Antibody Fv substitutions against a carboxymuconolactone decarboxylase-like protein

The target is a carboxymuconolactone decarboxylase-like domain-containing protein from Burkholderiales, possibly one domain of it.

Target sequence: MKSDRYHAGISRLREIYGVVGENVIANLEEIAPDFAKYVAESFGDVYLREGLDLRARELSVVTALATLGSATPQLKVHLHGALSVGCTREEIVEIFMQLAFYAGVPVALNVLFAAKEVFRECDAVSQKATLDR

Starting Fv: VH: EVQLQESGPSLVKPSQTLSLTCSVTGDSVIEGSWSWIRKFPGNKLEYMGYIDFLGETEYHPSLKSRISITRDTSKNQYYLQLNSVTTEDTATYYCARILKGYWGQGTSVTVSS VL: DIVLTQSPATLSVTPGDSVSLSCRASQSIYSVLHWYQQKSHESPRLLIKYTNYRASGIPSRFSGSGSGTDFTLSINSVETEDFGMYFCQQTEKQLRTFGGGTKLEIK

Here is the predicted structure of the unmutated complex.
């Protein structure tokens, strides 16, 4: 049986990340159901709080993941999340350029190119929808 | 300043397709999720569906066979199509960016012969 | 399908009164219940999300409580701008169902 916290967490993930967010939890449930529960509940515990708006939260998360360097799949999920909550492509580029001063140019280049891939993915989806009309 | 504005016909005949446009300024339709909601006479609200940043859609099951939500990112617009309308589809239709709390003013559509 | 039943259908009060609006779900929606306000000729406005989180800019006189199937919107010291329709909405299931509404009107 799943808790109220779990359901709030799943609903919040869906609001921010849509299908991508739901798929992360669904895939975790197949291999690590207790951890999927932990992730969903913990996400809701933090992301429902009003102390920081979603824009600021997602900019902070993409910076943290970029600095780690080994979390590119999660970085891309959160880049989509950042765009979803209203961060602009320009803001994402600016914060990754800024990162060079604190984490080094190679890190900044890697995450700028990851952002470029995310932007290209968003543009490709848009182009396909237009052609299918 | 984010603004959403619905446009389309105010009168549609039964069995035809209702087509509505939501024009968005101050935000981009390629980001986030964009919804259609309608309010029936008698003040009942129905959530119809949304399109997300990947272009994936999710629809109310009762509408799934006849609804389509699409977008045109070059025009910064998204659209509602509702096929095979009946008088039961008479409503005020809203477009909305729910996560941010932005709604259009609504457009009144009557389905009548 | 989840049915949300709001009561009362109409609530007549004097400014300064405190009121409670009820929303009951036909099955558990845990805490995934939101409250909207809609005034005449306006679009809906989110008041409370996830049972008890006030949306940005919503006055502290609005609060929410409940869990499972029983939920309450409370308004302490109703003000003249508070009159209008109030809807609950669940998003636990993808249907995103709305309740039938409660009209808050001046006595």
């Amino acid at each position: 049986m799943k808790s109220d916290r779990y359901h709030a967490g799943i609903s919040r993930l869906r609001e921010i990340y849509g299908v991508v967010g739901e798929n992360v939890i669904a895939n975790l449930e197949e291999i690590a159901p207790d951890f999927a529960k932990y992730v969903a509940e913990s996400f809701g515990d933090v992301y429902l709080r009003e102390g920081l708006d979603l824009r600021a939260r997602e900019l902070s998360v993409v910076t943290a993941l970029a600095t780690l360097g080994s979390a590119t799949p999660q970085l891309k999920v959160h880049l989509h999340g950042a765009l979803s909550v209203g961060c602009t492509r320009e803001e994402i580029v600016e914060i990754f350029m800024q990162l060079a001063f604190y984490a080094g140019v190679p890190v900044a280049l890697n995450v700028l190119f990851a952002a470029k891939e995310v932007f290209r993915e968003c543009d490709a989806v848009s182009q396909k929808a237009t052609l299918d009309r | 300043e984010v603004q959403l504005q619905e446009s389309g016909p105010s009168l549609v005949k039964p069995s035809q397709t209702l087509s509505l446009t939501c024009s968005v300024t101050g935000d981009s339709v390629i980001e986030g999720s964009w919804s259609w909601i309608r309010k029936f006479p008698g003040n009942k609200l129905e959530y119809m569906g949304y399109i997300d940043f990947l272009g994936e859609t999710e629809y109310h099951p009762s509408l799934k066979s006849r609804i389509s939500i699409t977008r045109d990112t070059s025009k910064n617009q998204y659209y509602l199509q509702l096929n095979s309308v009946t008088t039961e589809d008479t409503a005020t239709y809203y477009c909305a960016r729910i996560l941010k709390g932005y709604w259009g003013q609504g457009t009144s559509v009557t389905v009548s012969s | 399908d989840i049915v949300l039943t709001q009561s009362p259908a109409t609530l007549s009060v004097t400014p300064g009164d405190s009121v409670s609006l009820s929303c009951r779900a036909s099955q558990s929606i845990y805490s995934v219940l939101h409250w909207y306000q809609q005034k005449s000729h306006e679009s809906p406005r989110l008041l409370i999300k996830y049972t008890n989180y006030r949306a940005s800019g919503i006055p502290s006189r609005f609060s929410g409580s409940g869990s499972g199937t029983d939920f309450t919107l409370s308004i302490n010291s109703v003000e003249t701008e508070d009159f209008g329709m109030y809807f609950c909405q669940q998003t636990e299931k993808q249907l995103r169902t709305f309740g039938g509404g409660t009209k808050l009107e001046i006595k």

The site is mostly helical, spanning target D4 to Y17, L48 to L54, H80 to S84 and the C-terminal end. Binder residues are marked HC (heavy chain) or LC (light chain) and numbered sequentially along each chain, without an antibody numbering scheme. All structures and binding outcomes here are computed, not measured.

1. The first candidate is HC I30->V/F53->G with LC Y50->K. HC I30 grazes target R89, D123 and S126, and HC F53 rests on target Y17 and H80. LC Y50 lies against target A8, S11, R12, E15 and L48, hydrogen-bonding to S11, E15 and the R12 backbone. Predicted binding is greatly reduced, with no reliable pose. Removing two interface rings is a plausible cause.

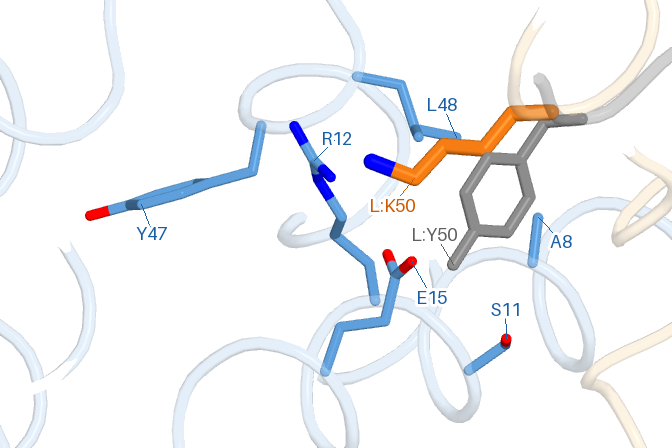
LC Y50->K overlaid on the earlier pose near target S11, R12, E15 and L48, with the old side chain gray, the new orange and target residues blue. Here and below, any dashes link polar atoms that lie close in one sampled model; the discussion ignores those that don't recur across predictions.

2. Next comes HC L54->V/L99->Y with LC Q94->W. HC L99 in CDR-H3 packs against target E15 and L54. HC L54 only brushes target V20, H80 and V125, as LC Q94 does target R14 and E22. Predicted binding is sharply reduced and the pose becomes uncertain. The two larger rings may not fit.

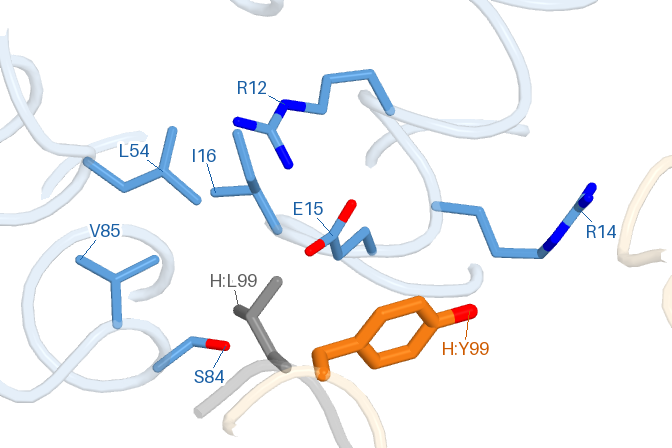
HC L99->Y near target E15, I16, L54 and V85.

3. HC D52->H/G55->Y with LC S31->R alters light CDR-H2 contacts with target V19 and V125, respectively, and the LC serine's packing against target D4. The candidate has much reduced predicted binding and no dependable pose. All three side chains grow, so crowding is possible.

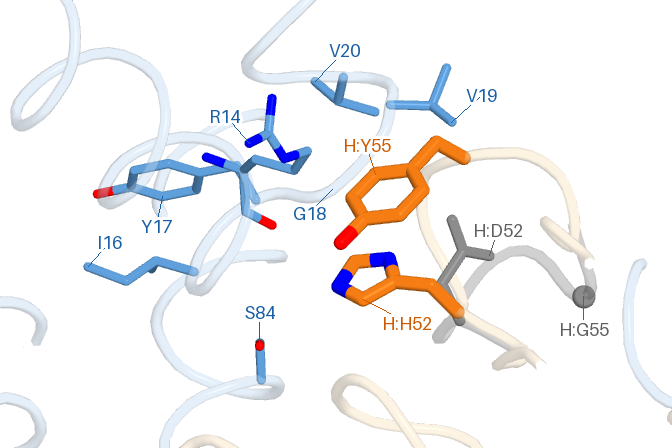
HC D52->H/G55->Y overlaid on the earlier pose near target Y17, G18, V19 and V20.

4. HC G55->I joins LC Y50->F/R54->T. HC G55 skims target V125, LC R54 skims target E50, and LC Y50 bonds to the first helix. Predicted binding is strongly reduced, leaving placement unresolved. Phenylalanine lacks tyrosine's hydrogen-bonding hydroxyl, though either other substitution could be responsible.

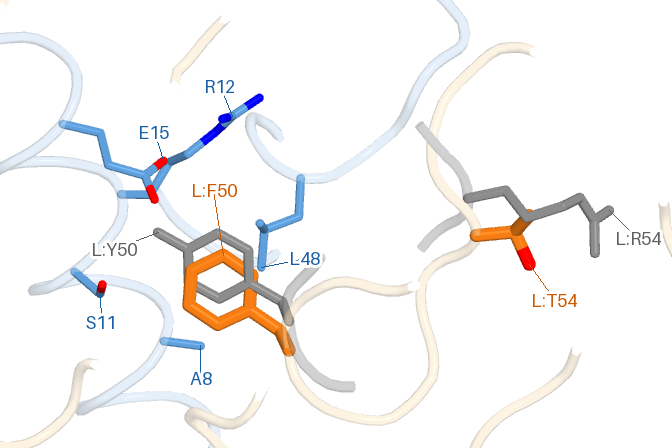
LC Y50->F/R54->T with target S11, R12, E15 and L48.

5. LC S31->D/Y50->L replaces the serine beside target D4 and the tyrosine beside target S11 and E15. The result is greatly reduced predicted binding, without a settled pose. Leucine offers neither ring nor hydroxyl, and aspartate may repel target D4.

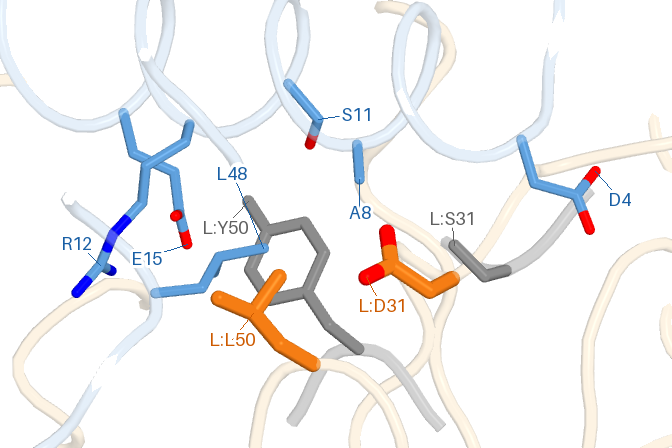
LC S31->D/Y50->L overlaid on the earlier pose near target D4, S11 and E15.

6. In LC S31->R/E92->Q, the original serine touches target D4, while the CDR-L3 glutamate packs against and hydrogen-bonds to target H7. Predicted binding is far reduced, and no trustworthy pose emerges. Arginine could in principle pair with target D4, but its bulk, or the loss of charge beside H7, may outweigh that.

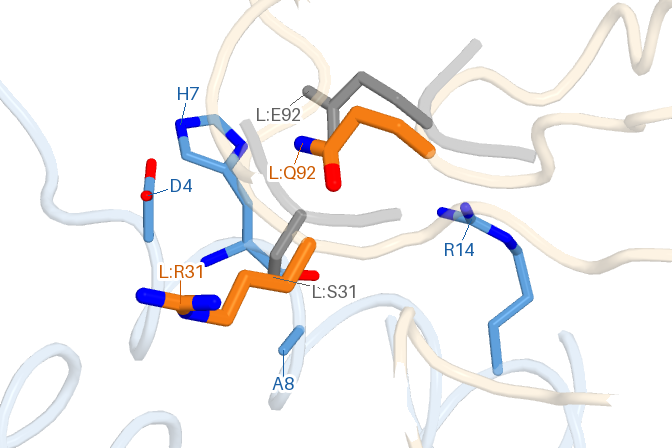
LC S31->R/E92->Q overlaid on the earlier pose near target D4 and H7.

7. HC E31->F alone changes a CDR-H1 residue lying against target L83. Predicted binding is heavily reduced, with the pose in doubt. A purely hydrophobic ring may suit target L83 yet offer too little to the charged R89 nearby.

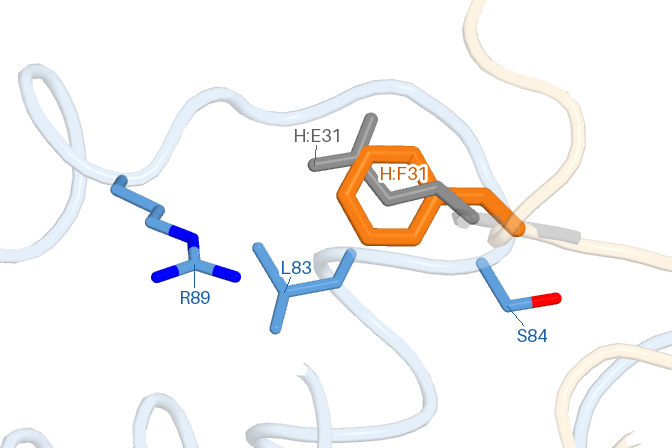
HC E31->F with target L83, S84 and R89.

8. HC S33->Q lengthens a CDR-H1 residue that has no consistent target contact. Predicted binding is improved. The glutamine hydrogen-bonds to the backbone of target R14, apparently spanning a gap that serine cannot. This candidate becomes the running best.

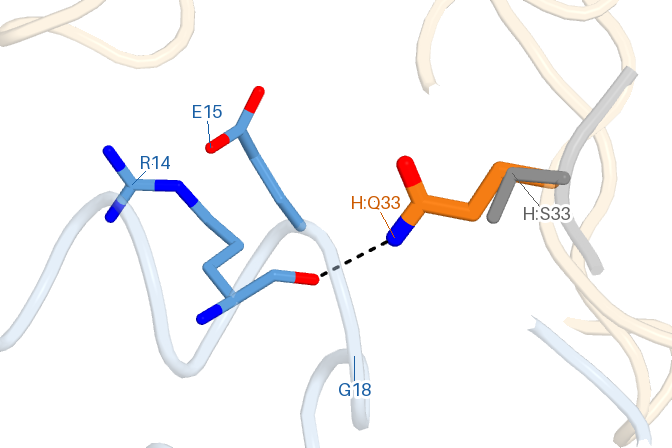
HC S33->Q with target R14, E15 and G18.

9. LC Y30->I replaces a CDR-L1 ring resting on target D4 and H7. This single substitution leaves predicted binding greatly reduced and the pose undetermined. Branched isoleucine probably cannot reproduce tyrosine's flat, partly polar contact with the start of the helix.

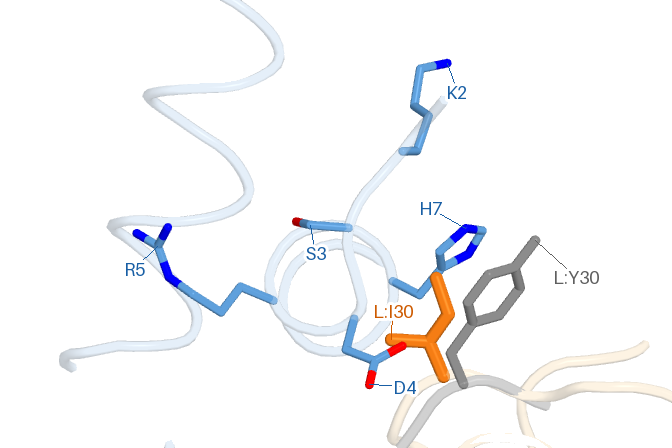
LC Y30->I overlaid on the earlier pose near target D4 and H7.

10. The next candidate is HC I30->E/E31->Y/K100->Y. HC I30 lightly touches target R89, C122, D123 and S126, HC E31 meets target L83, and HC K100 meets target V85. Predicted binding is much reduced against the running best. With no reliable pose, contacts cannot show which substitution is responsible.

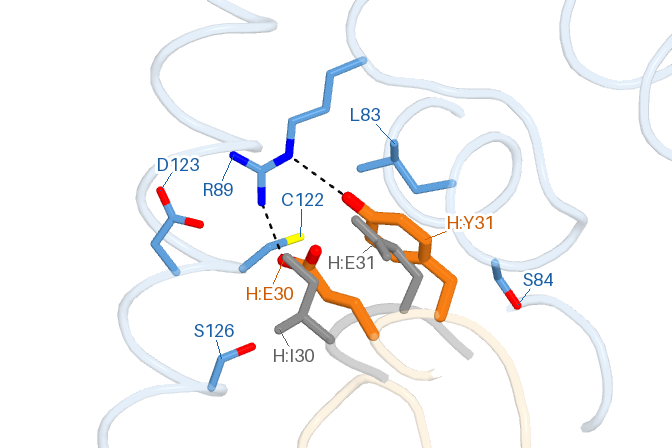
HC I30->E/E31->Y with target L83, R89, C122 and D123.

11. HC D52->F/F53->Q is combined with LC A55->V. Of the old residues, only HC F53 has a steady contact, with target H80. Predicted binding is improved, making this the running best. HC F52 now covers target Y17, G18 and S84. HC Q53 hydrogen-bonds to the side chain and backbone of target H80 and packs against S84, while LC V55 just reaches target E50.

Elsewhere, HC I30 gains packing with target C122, HC L54 with target H80, and HC E31 a salt bridge with target R89, while HC K100 leaves target V85. Shifting the ring along CDR-H2 plausibly matches both the aromatic and polar parts of this patch, although no substitution is tested alone.

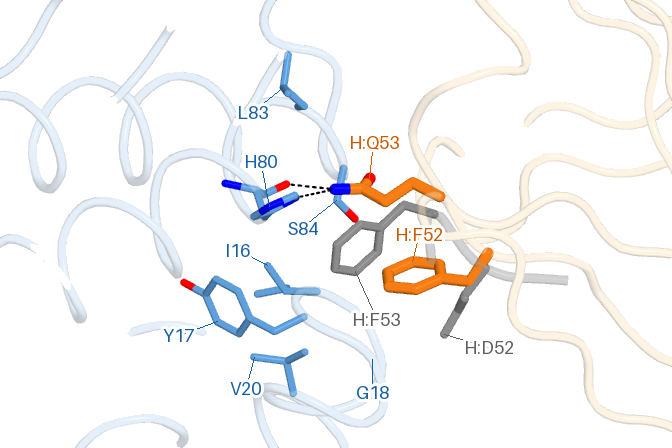
HC D52->F/F53->Q with target Y17, G18, H80 and S84.

12. HC R97->Q/L99->K comes with LC Y53->V. HC R97 hydrogen-bonds to the target S84 backbone, HC L99 contacts target E15, I16, L54 and V85, and LC Y53 covers target L48. Here predicted binding is reduced. HC Q97 and LC V53 barely reach their partners. HC K99 touches target E15 and bonds to its backbone but gives up the hydrophobic contacts, and LC Y50 loses its E15 packing. The new bond seemingly cannot repay these losses.

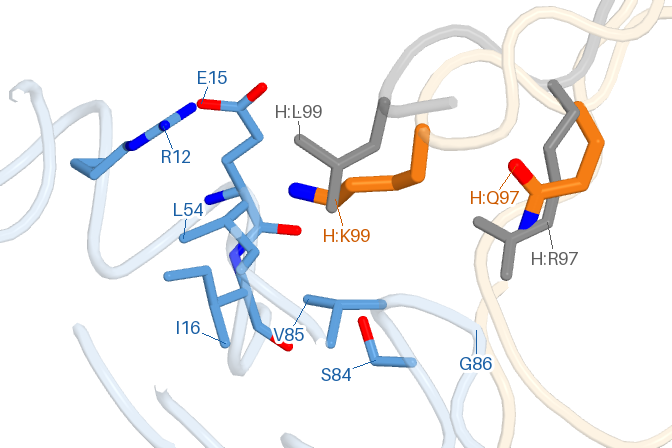
HC R97->Q/L99->K with target E15, I16, L54, S84 and V85.

13. HC I30->E/E31->Y returns on the running best, where HC I30 touches target C122 and HC E31 touches L83 and pairs with R89. Predicted binding is improved, and both substitutions carry forward. HC E30 takes over the salt bridge to target R89, despite the like charge of target D123 nearby. HC Y31 packs against target L83 and C122 and hydrogen-bonds to R89. HC L99 loses target I16 and V85, and HC K100 loses target G86.

The pair appears to add packing while keeping target R89 satisfied, which the phenylalanine of candidate 7 could not do. The contrast with candidate 10 may reflect either keeping HC K100 or the substitutions of candidate 11.

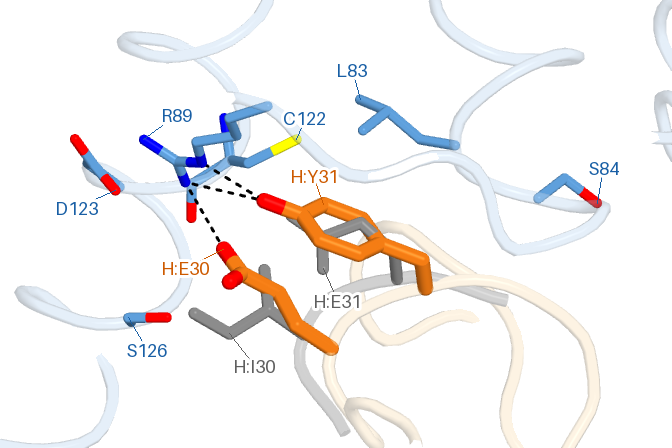
HC I30->E/E31->Y with target L83, R89, C122 and D123.

14. HC F52->L/L99->I with LC Y53->F changes residues that pack, respectively, against target Y17 and G18, E15 and L54, and L48. Predicted binding is sharply reduced. HC I99 keeps its contacts and adds target I16, and LC F53 still covers target L48. HC L52, however, only grazes target G18. HC Q53 also loses its packing on target S84, and HC T73 its bond to target S126. Losing the ring against target Y17 is the likeliest explanation, though unproven.

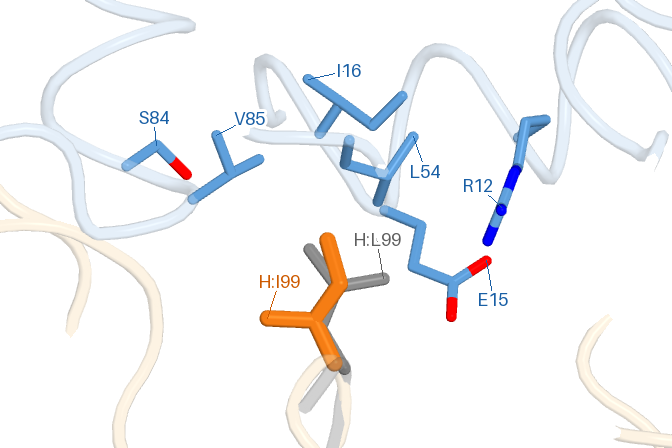
HC L99->I with target E15, I16 and L54.

15. LC S31->D alone changes the serine against target D4. A large reduction in predicted binding follows. The aspartate still touches target D4, and HC Q33 gains a bond to the target E15 backbone, but LC S67 loses its hydrogen bond to D4. Charge repulsion is plausible. Since both arginine-bearing candidates also fare badly, this position may need to be small and neutral.

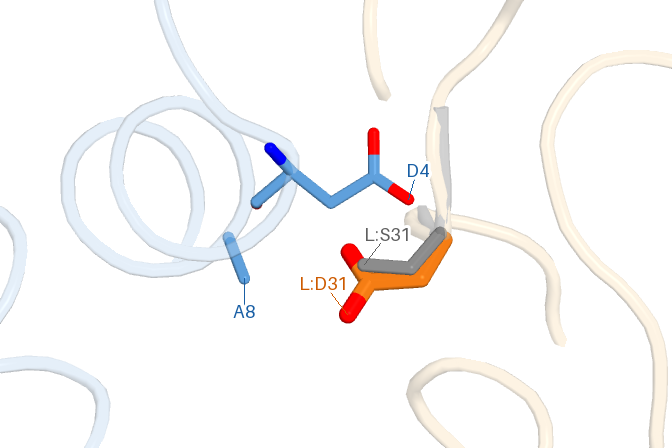
LC S31->D with target D4 and A8.

Candidate 13 is the overall best, carrying HC I30->E/E31->Y/S33->Q/D52->F/F53->Q and LC A55->V. Its predicted binding is greatly improved over the start, and its modelled interface is confident.

Final Fv: VH: EVQLQESGPSLVKPSQTLSLTCSVTGDSVEYGQWSWIRKFPGNKLEYMGYIFQLGETEYHPSLKSRISITRDTSKNQYYLQLNSVTTEDTATYYCARILKGYWGQGTSVTVSS VL: DIVLTQSPATLSVTPGDSVSLSCRASQSIYSVLHWYQQKSHESPRLLIKYTNYRVSGIPSRFSGSGSGTDFTLSINSVETEDFGMYFCQQTEKQLRTFGGGTKLEIK

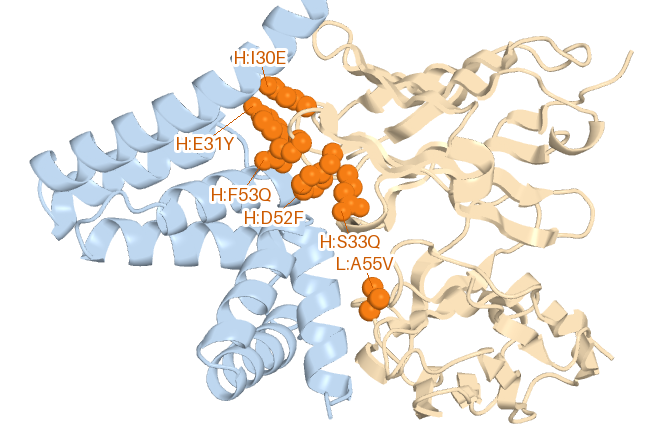
The whole final complex, with the target pale blue, the binder pale orange and side chains differing from the start as orange spheres.

On the LC, the predictions favor Y30 against target D4 and H7, and a small neutral residue at position 31. They also favor keeping LC Y50 bonded to target S11, R12 and E15, although it is only ever changed alongside other residues.

On the HC, they favor an acid at position 30 and tyrosine at 31 around target R89 and L83, an aromatic at 52 against target Y17, and an amide at 53 for target H80 and S84. Glutamine is preferred to serine at HC 33, though its contact is not steady in the final model. HC R97 and L99 retain contacts with the target S84 backbone and target L54, respectively. The predictions argue against an acid beside target D4, against trading away the rings that line the first helix, and against a purely hydrophobic ring beside target R89 with no polar partner for that arginine.